User: The target is the DUF4351 domain-containing protein from Coleofasciculus chthonoplastes.

Target sequence: MLSNADRELIMNLSPAYFKWREEVVLEGRREGQRQMVENLLLEKFGEINEELARIIEPLMQLNTRERSQAILQLSREELLTRFRSVIRQQETLQEGRLEERRQIVENFLRVRFDELDEALEAIIAPMLQLPPDVLSRLLFNFSKGELLLWFGETSGQDLRLGEGK

Starting minibinder: MEELLEELERSAARIDPRLSKAEQMRLIFRYSRLLLRVRARARALPASPAEKARFEDYLDDEATRALDLFLRVKREYDAEQAARRS

Here is the predicted structure of the unmutated complex.
Amino acid sequence: MLSNADRELIMNLSPAYFKWREEVVLEGRREGQRQMVENLLLEKFGEINEELARIIEPLMQLNTRERSQAILQLSREELLTRFRSVIRQQETLQEGRLEERRQIVENFLRVRFDELDEALEAIIAPMLQLPPDVLSRLLFNFSKGELLLWFGETSGQDLRLGEGK
Amino acid sequence: MEELLEELERSAARIDPRLSKAEQMRLIFRYSRLLLRVRARARALPASPAEKARFEDYLDDEATRALDLFLRVKREYDAEQAARRS
């Protein structure tokens, strides 16, 4: 049986989210050197798109003088070109880590359920989106059917609330 | 994103301890899948890495709470089913 405290936690999801979003924006403006880099990029280029956001971390690796000079002296394209190999290296490393995690999850599913059928294979990508501790708890506590229901979006698994469509 | 968060909010509000355990579990499954959709949309937002990391922490906490709740309801559901098979 759910406690009243559990129910209250669930019922407060969206107000907490909206307050948290406002706090994140405010705290982002007050982060030390990172905020300074963001402000300089905003002042020079008017916005921070995904490409510019990717170079913030490489820019922070420069000392303060070099960082400011690069931002002030280089065009958007010159900045992106200068950090292209660093950005590509970071993307490649992240892709390799995800592939290693994928293989571990695949092997776990084969050992536990004797095979990796199409239904299980289809849910591996969403599984990899979760933090390792949450995923481990799901893998150890859920049956195959429960895993498919938890992660499936278009499966024929019976949720009974809308599956009759 | 706003519509998806409203749907997440409505989904959470429907989880009611007065419902049958089977119904509660179905609603928690729906909520968990909505959380995954919110996470995917949040990763696509044009926000700073710090803003995204904080939102990911919120989603991780929600995933943990949803899992804790589901396991509690499932334990109660399983006990009810065992009692009916006597």

How does the binder sit?

Advisor: The structures and binding effects described here are all predictions, not measurements. Binder helices 2 and 3 surround target Trp150 with Ile28, Phe29, Ser32, Ala66 and Phe70. Binder Leu67 and Leu71 cover target Phe142, while Asp68 and Lys74 form salt bridges to the target's Arg137 and Glu146. Helix 1 lies against the target's N-terminal region.

Each variant is built on the best design so far, called the parent, and compared with it.

User: What does Ser32→Ala in helix 2 do?

Advisor: It scores far below the parent and is dropped. Ser32 hydrogen-bonds to the backbone of target Trp150, and alanine lacks the hydroxyl. Losing that bond may be the cause, though the variant cannot be placed reliably.

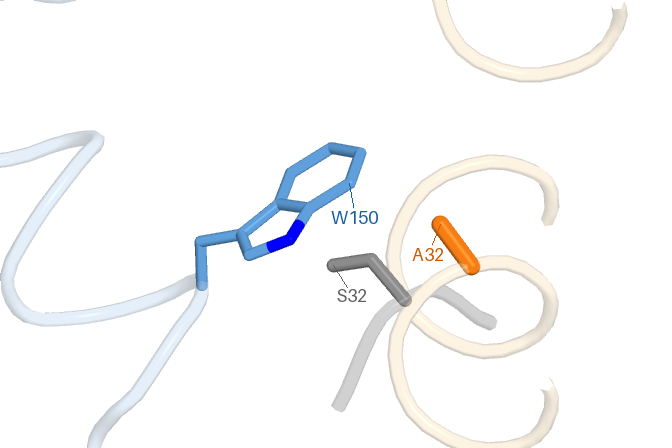
Ser32→Ala beside target Trp150, with the old side chain gray, the new one orange and the target blue. Here and below, any dashes link polar atoms that lie close in one sampled model; the text counts only contacts that most of the models share.

User: What about Ala13→Gly, Phe29→Tyr, Ala44→Glu and Arg54→Ala?

Advisor: Predicted binding is greatly reduced, and no trustworthy complex emerges. Only Phe29, in helix 2, has steady contacts beforehand, with target Glu146, Leu149, Trp150 and Leu159. Glycine could also loosen helix 1, so no single edit can be blamed.

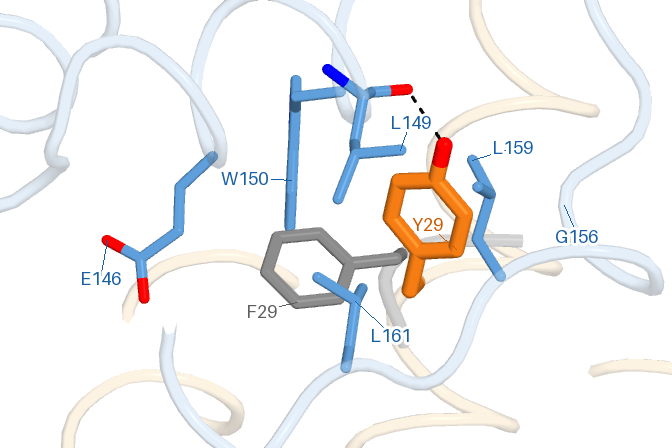
Phe29→Tyr near target Glu146, Leu149, Trp150 and Leu159.

User: And Ala12→Lys, Arg33→Val and Glu76→Trp?

Advisor: The modelled interaction gets much weaker, with the placement uncertain. In the parent, Ala12 touches target Leu13, Glu76 has no steady partner, and Arg33 hydrogen-bonds to the target backbone at Leu149 and Gly152. Valine's side chain cannot donate those bonds, which may contribute.

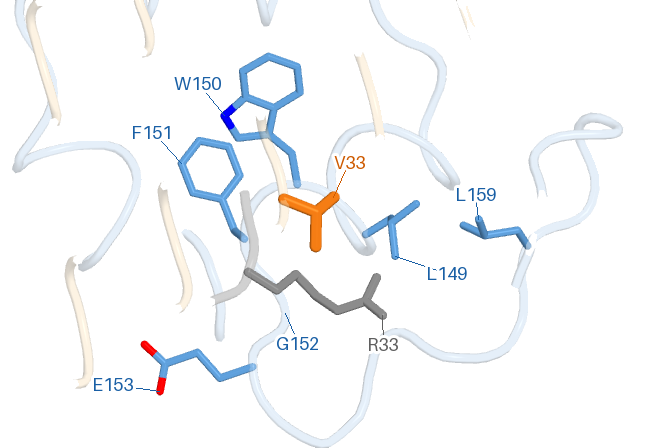
Arg33→Val near target Leu149, Trp150 and Gly152.

User: How does Lys74→Arg in helix 3 fare?

Advisor: Predicted binding is improved, and this variant becomes the parent. Arginine keeps the contact and salt bridge with target Glu146 and adds a hydrogen bond to the backbone of target Asn141. Its longer, forked side chain probably lets it serve both partners.

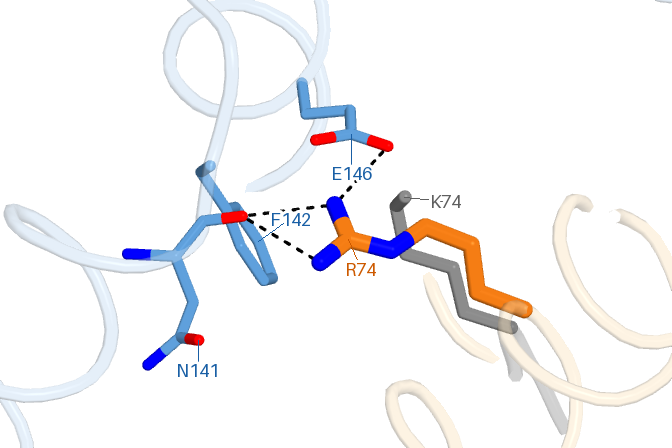
Lys74→Arg with target Asn141, Phe142 and Glu146.

User: What happens with Arg26→Glu in helix 2?

Advisor: Predicted binding is essentially unchanged, so the parent stays. Arginine only grazes target Leu161, and glutamate, with the binder shifted, grazes target Leu159. Charge seems to matter little at this peripheral position.

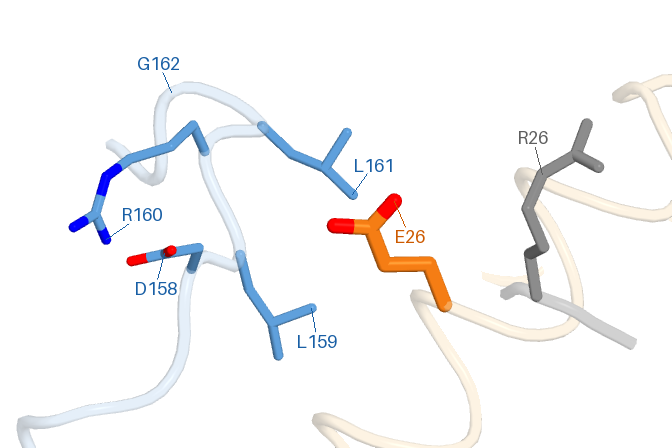
Arg26→Glu near target Leu159 and Leu161.

User: What about Glu9→Thr, Ser32→Phe, Asp60→Leu and Arg72→Lys?

Advisor: Together they score far below the parent. Phe32 touches target Trp150 and Phe151 but lacks serine's hydrogen bond. The binder moves, and although Phe29 and Arg33 gain contacts, Ile28 leaves target Trp150 and Leu36 leaves target Phe151, suggesting crowding.

The other edits may share the blame. Lys72 loses the salt bridge to target Asp6, Thr9 only brushes target Ser14 and Tyr17, and Leu60 trades target Pro131 for Gln129.

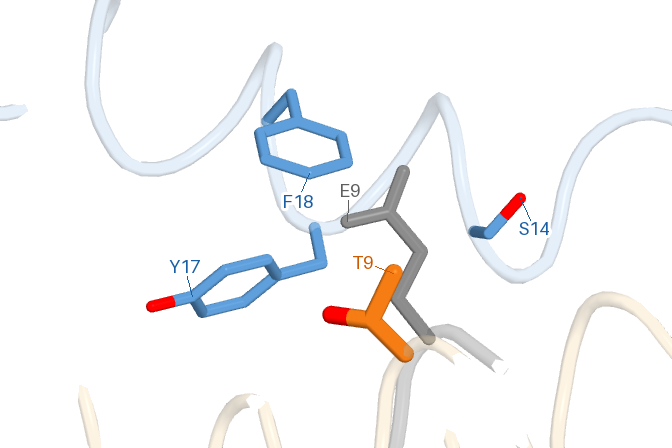
Glu9→Thr near target Ser14 and Tyr17, with the old binder laid onto the new pose.

User: And Leu36→Arg, Phe70→Leu and Asp78→Lys?

Advisor: They are predicted to impair binding severely, leaving no dependable arrangement. The parent's Leu36 rests against target Leu130 and Phe151, and its Phe70 against target Phe142, Glu146 and Trp150; Asp78 has no steady contact. Adding a charge and removing a ring plausibly disrupts this largely hydrophobic patch.

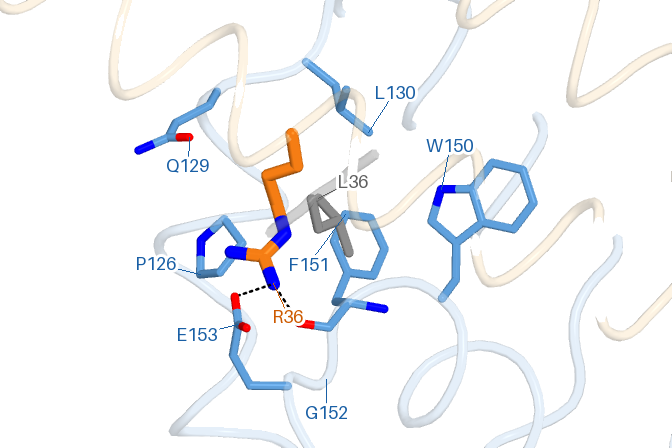
Leu36→Arg near target Leu130, Trp150 and Phe151.

User: How about Leu8→Phe, Phe29→Leu, Arg43→Ala and Arg54→Asn?

Advisor: The modelled interaction gets weaker. Ala43 gives up the hydrogen bonds to target Gln129, and Asn54 the salt bridge to target Glu23. In the shifted complex, Leu29 still meets target Leu149 and Trp150, but both it and binder Phe70 lose target Glu146. Position 8 stays off the interface. Any of these losses could matter.

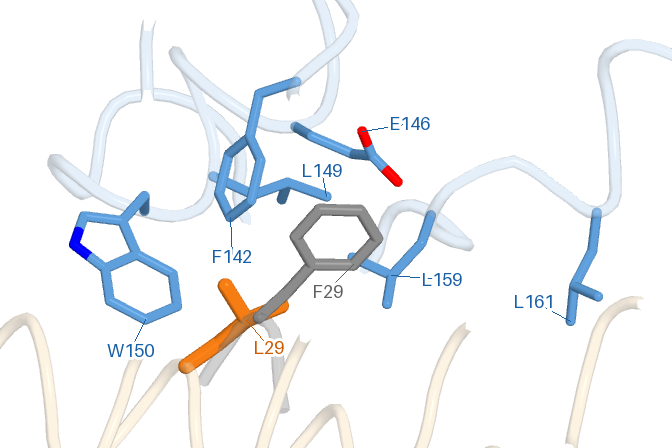
Phe29→Leu near target Glu146, Leu149 and Trp150.

User: What do Ser32→Ala, Leu36→Asn, Ala50→Ser and Ala63→Met do?

Advisor: This variant scores above the parent and replaces it. The binder shifts, and Ala32 touches target Trp150 while Asn36, leaving leucine's hydrophobic contacts behind, hydrogen-bonds to that tryptophan's backbone. Met63 reaches from helix 3 to target Leu130 and Trp150, which alanine does not. Ser50 has no steady partner here.

Asn36 may be taking over serine's bond and Met63 some of leucine's packing. That would explain why Ser32→Ala is tolerated in this company but not alone.

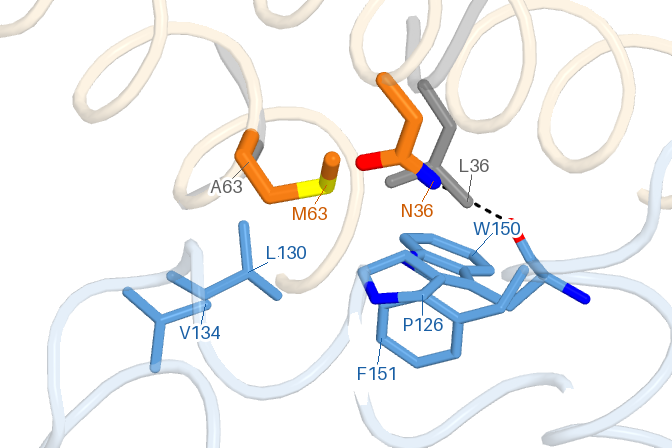
Leu36→Asn and Ala63→Met with target Leu130, Trp150 and Phe151.

User: And Arg33→Gln, Met63→Tyr and Tyr77→Ser?

Advisor: Predicted binding is reduced. Gln33 keeps the bond to target Leu149's backbone, Tyr63 adds contact with target Val134 and a hydrogen bond to target Trp150, and position 77 remains unengaged. However, the binder moves and its Ala66 loses Trp150. The rigid ring may fit less well than flexible methionine, though the contacts don't settle it.

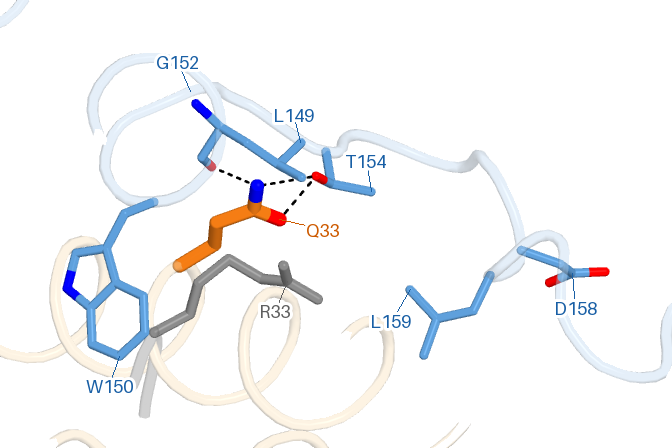
Arg33→Gln near target Leu149, Gly152 and Thr154.

User: What about Glu6→Thr, Arg33→Leu, Glu51→Met and Leu67→Tyr?

Advisor: The variant scores far below the parent, and its position on the target is unresolved. Leucine cannot reproduce Arg33's bond to target Leu149, and tyrosine may be too large where Leu67 nestles among target Arg137, Leu138 and Phe142. The two replaced glutamates have little or no contact to lose.

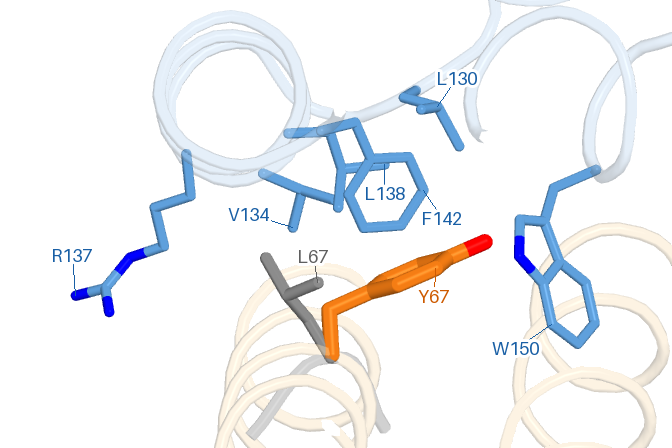
Leu67→Tyr among target Arg137, Leu138 and Phe142.

User: How do Pro17→Glu, Asn36→Arg and Leu67→Phe fare?

Advisor: Predicted binding is sharply reduced, again without a reliable complex. Pro17, in a loop, merely skims target Arg7. Likelier causes are replacing Asn36, which bonds to target Trp150, or forcing a ring into Leu67's niche.

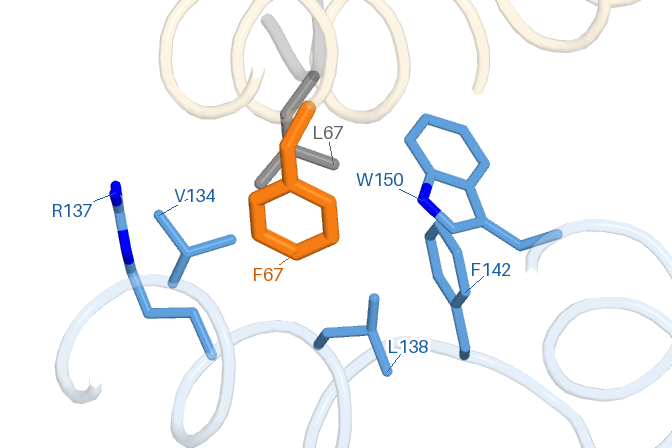
Leu67→Phe among target Arg137, Leu138, Phe142 and Trp150.

User: And Glu9→Thr, Arg43→Gln, Leu71→Tyr and Arg72→Asn?

Advisor: They are predicted to impair binding. With the binder shifted, Gln43 still hydrogen-bonds to target Gln129 but loses arginine's packing there. Tyr71 retains target Asn141 and Phe142 and adds a bond to target Arg137's backbone. Positions 9 and 72 have little contact either way. These changes don't clearly explain the decline.

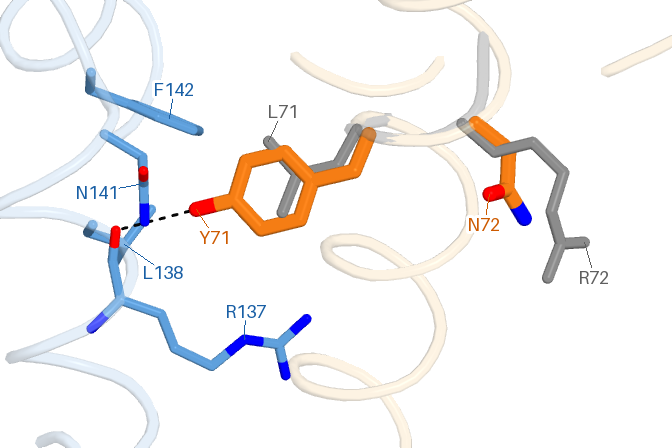
Leu71→Tyr and Arg72→Asn near target Arg137, Asn141 and Phe142, with the old binder laid onto the new pose.

User: What does Phe29→Tyr do alone?

Advisor: It scores about level with the parent and is not kept. Tyrosine preserves the contacts with target Glu146, Leu149 and Trp150 and adds Leu159, while binder Phe70 loses Glu146. The hydroxyl seems tolerated, hinting that the companion edits drove the earlier drop, although the parent differs.

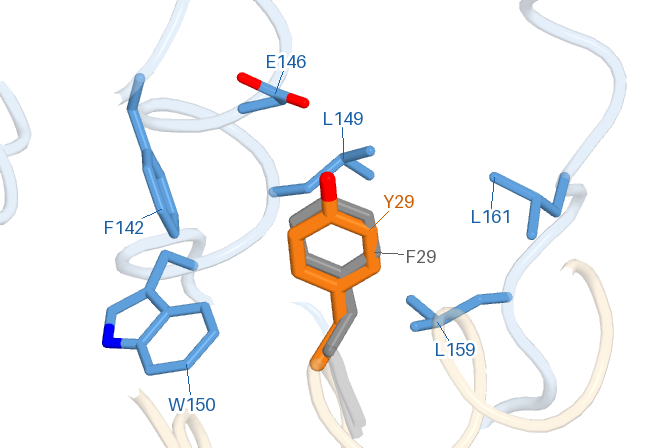
Phe29→Tyr with target Glu146, Leu149, Trp150 and Leu159.

User: What about Leu5→Val, Arg26→Glu and Thr64→Glu?

Advisor: The modelled interaction gets stronger, and all three edits are kept. Thr64, in helix 3, only brushes target Val134 and Arg137, whereas Glu64 lies against the valine and forms a salt bridge to the arginine, despite the like charge of target Asp133 nearby. Val5 loses target Tyr17, and Glu26 has no steady partner.

As the binder shifts, its Leu67 gains target Trp150, while its Arg43 and Phe55 lose packing. Glu64 is a plausible contributor, but no variant isolates it.

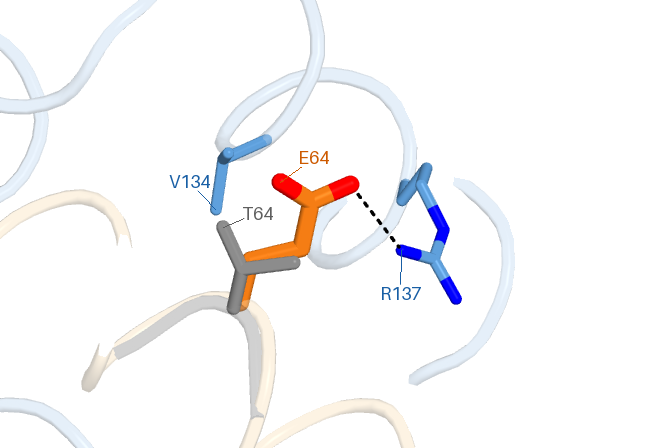
Thr64→Glu with target Val134 and Arg137, with the old binder laid onto the new pose.

User: Which design is best overall?

Advisor: That latest variant, which scores far above the start and has a confidently predicted interface. It carries Leu5→Val, Arg26→Glu, Ser32→Ala, Leu36→Asn, Ala50→Ser, Ala63→Met, Thr64→Glu and Lys74→Arg. Its Ser50 now hydrogen-bonds to target Glu38.

Final sequence: MEELVEELERSAARIDPRLSKAEQMELIFRYARLLNRVRARARALPASPSEKARFEDYLDDEMERALDLFLRVRREYDAEQAARRS

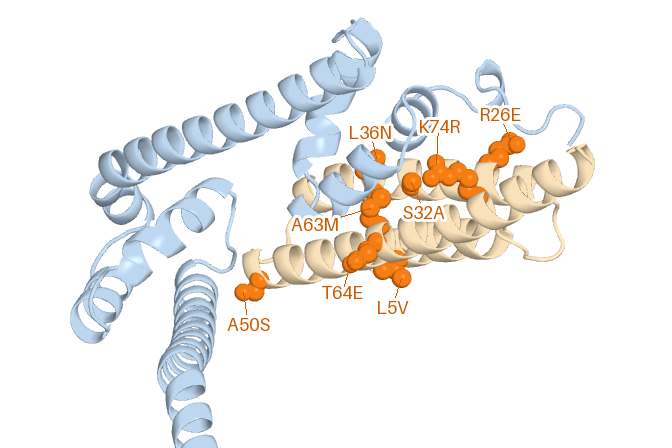
The final complex, with the target pale blue, the binder pale orange and side chains that differ from the start as orange spheres.

User: What does this target want from a binder?

Advisor: The predictions favor hydrophobic cover over target Trp150 and its neighbors, from binder Ile28, Ala32, Met63, Ala66, Leu67, Phe70 and phenylalanine or tyrosine at 29. They also favor hydrogen-bond donors facing the target backbone: Arg33 to Leu149, Ser32 or Asn36 to Trp150, and Arg74 to Asn141. Around this core, binder Glu64 and Asp68 pair with target Arg137, Arg74 with target Glu146, and Arg43 with target Gln129.

They argue against removing Ser32's hydroxyl without a replacement donor. Rings at binder positions 32, 63 or 67, arginine at 36 and hydrophobic residues at 33 also look best avoided, though that evidence comes only from combined edits.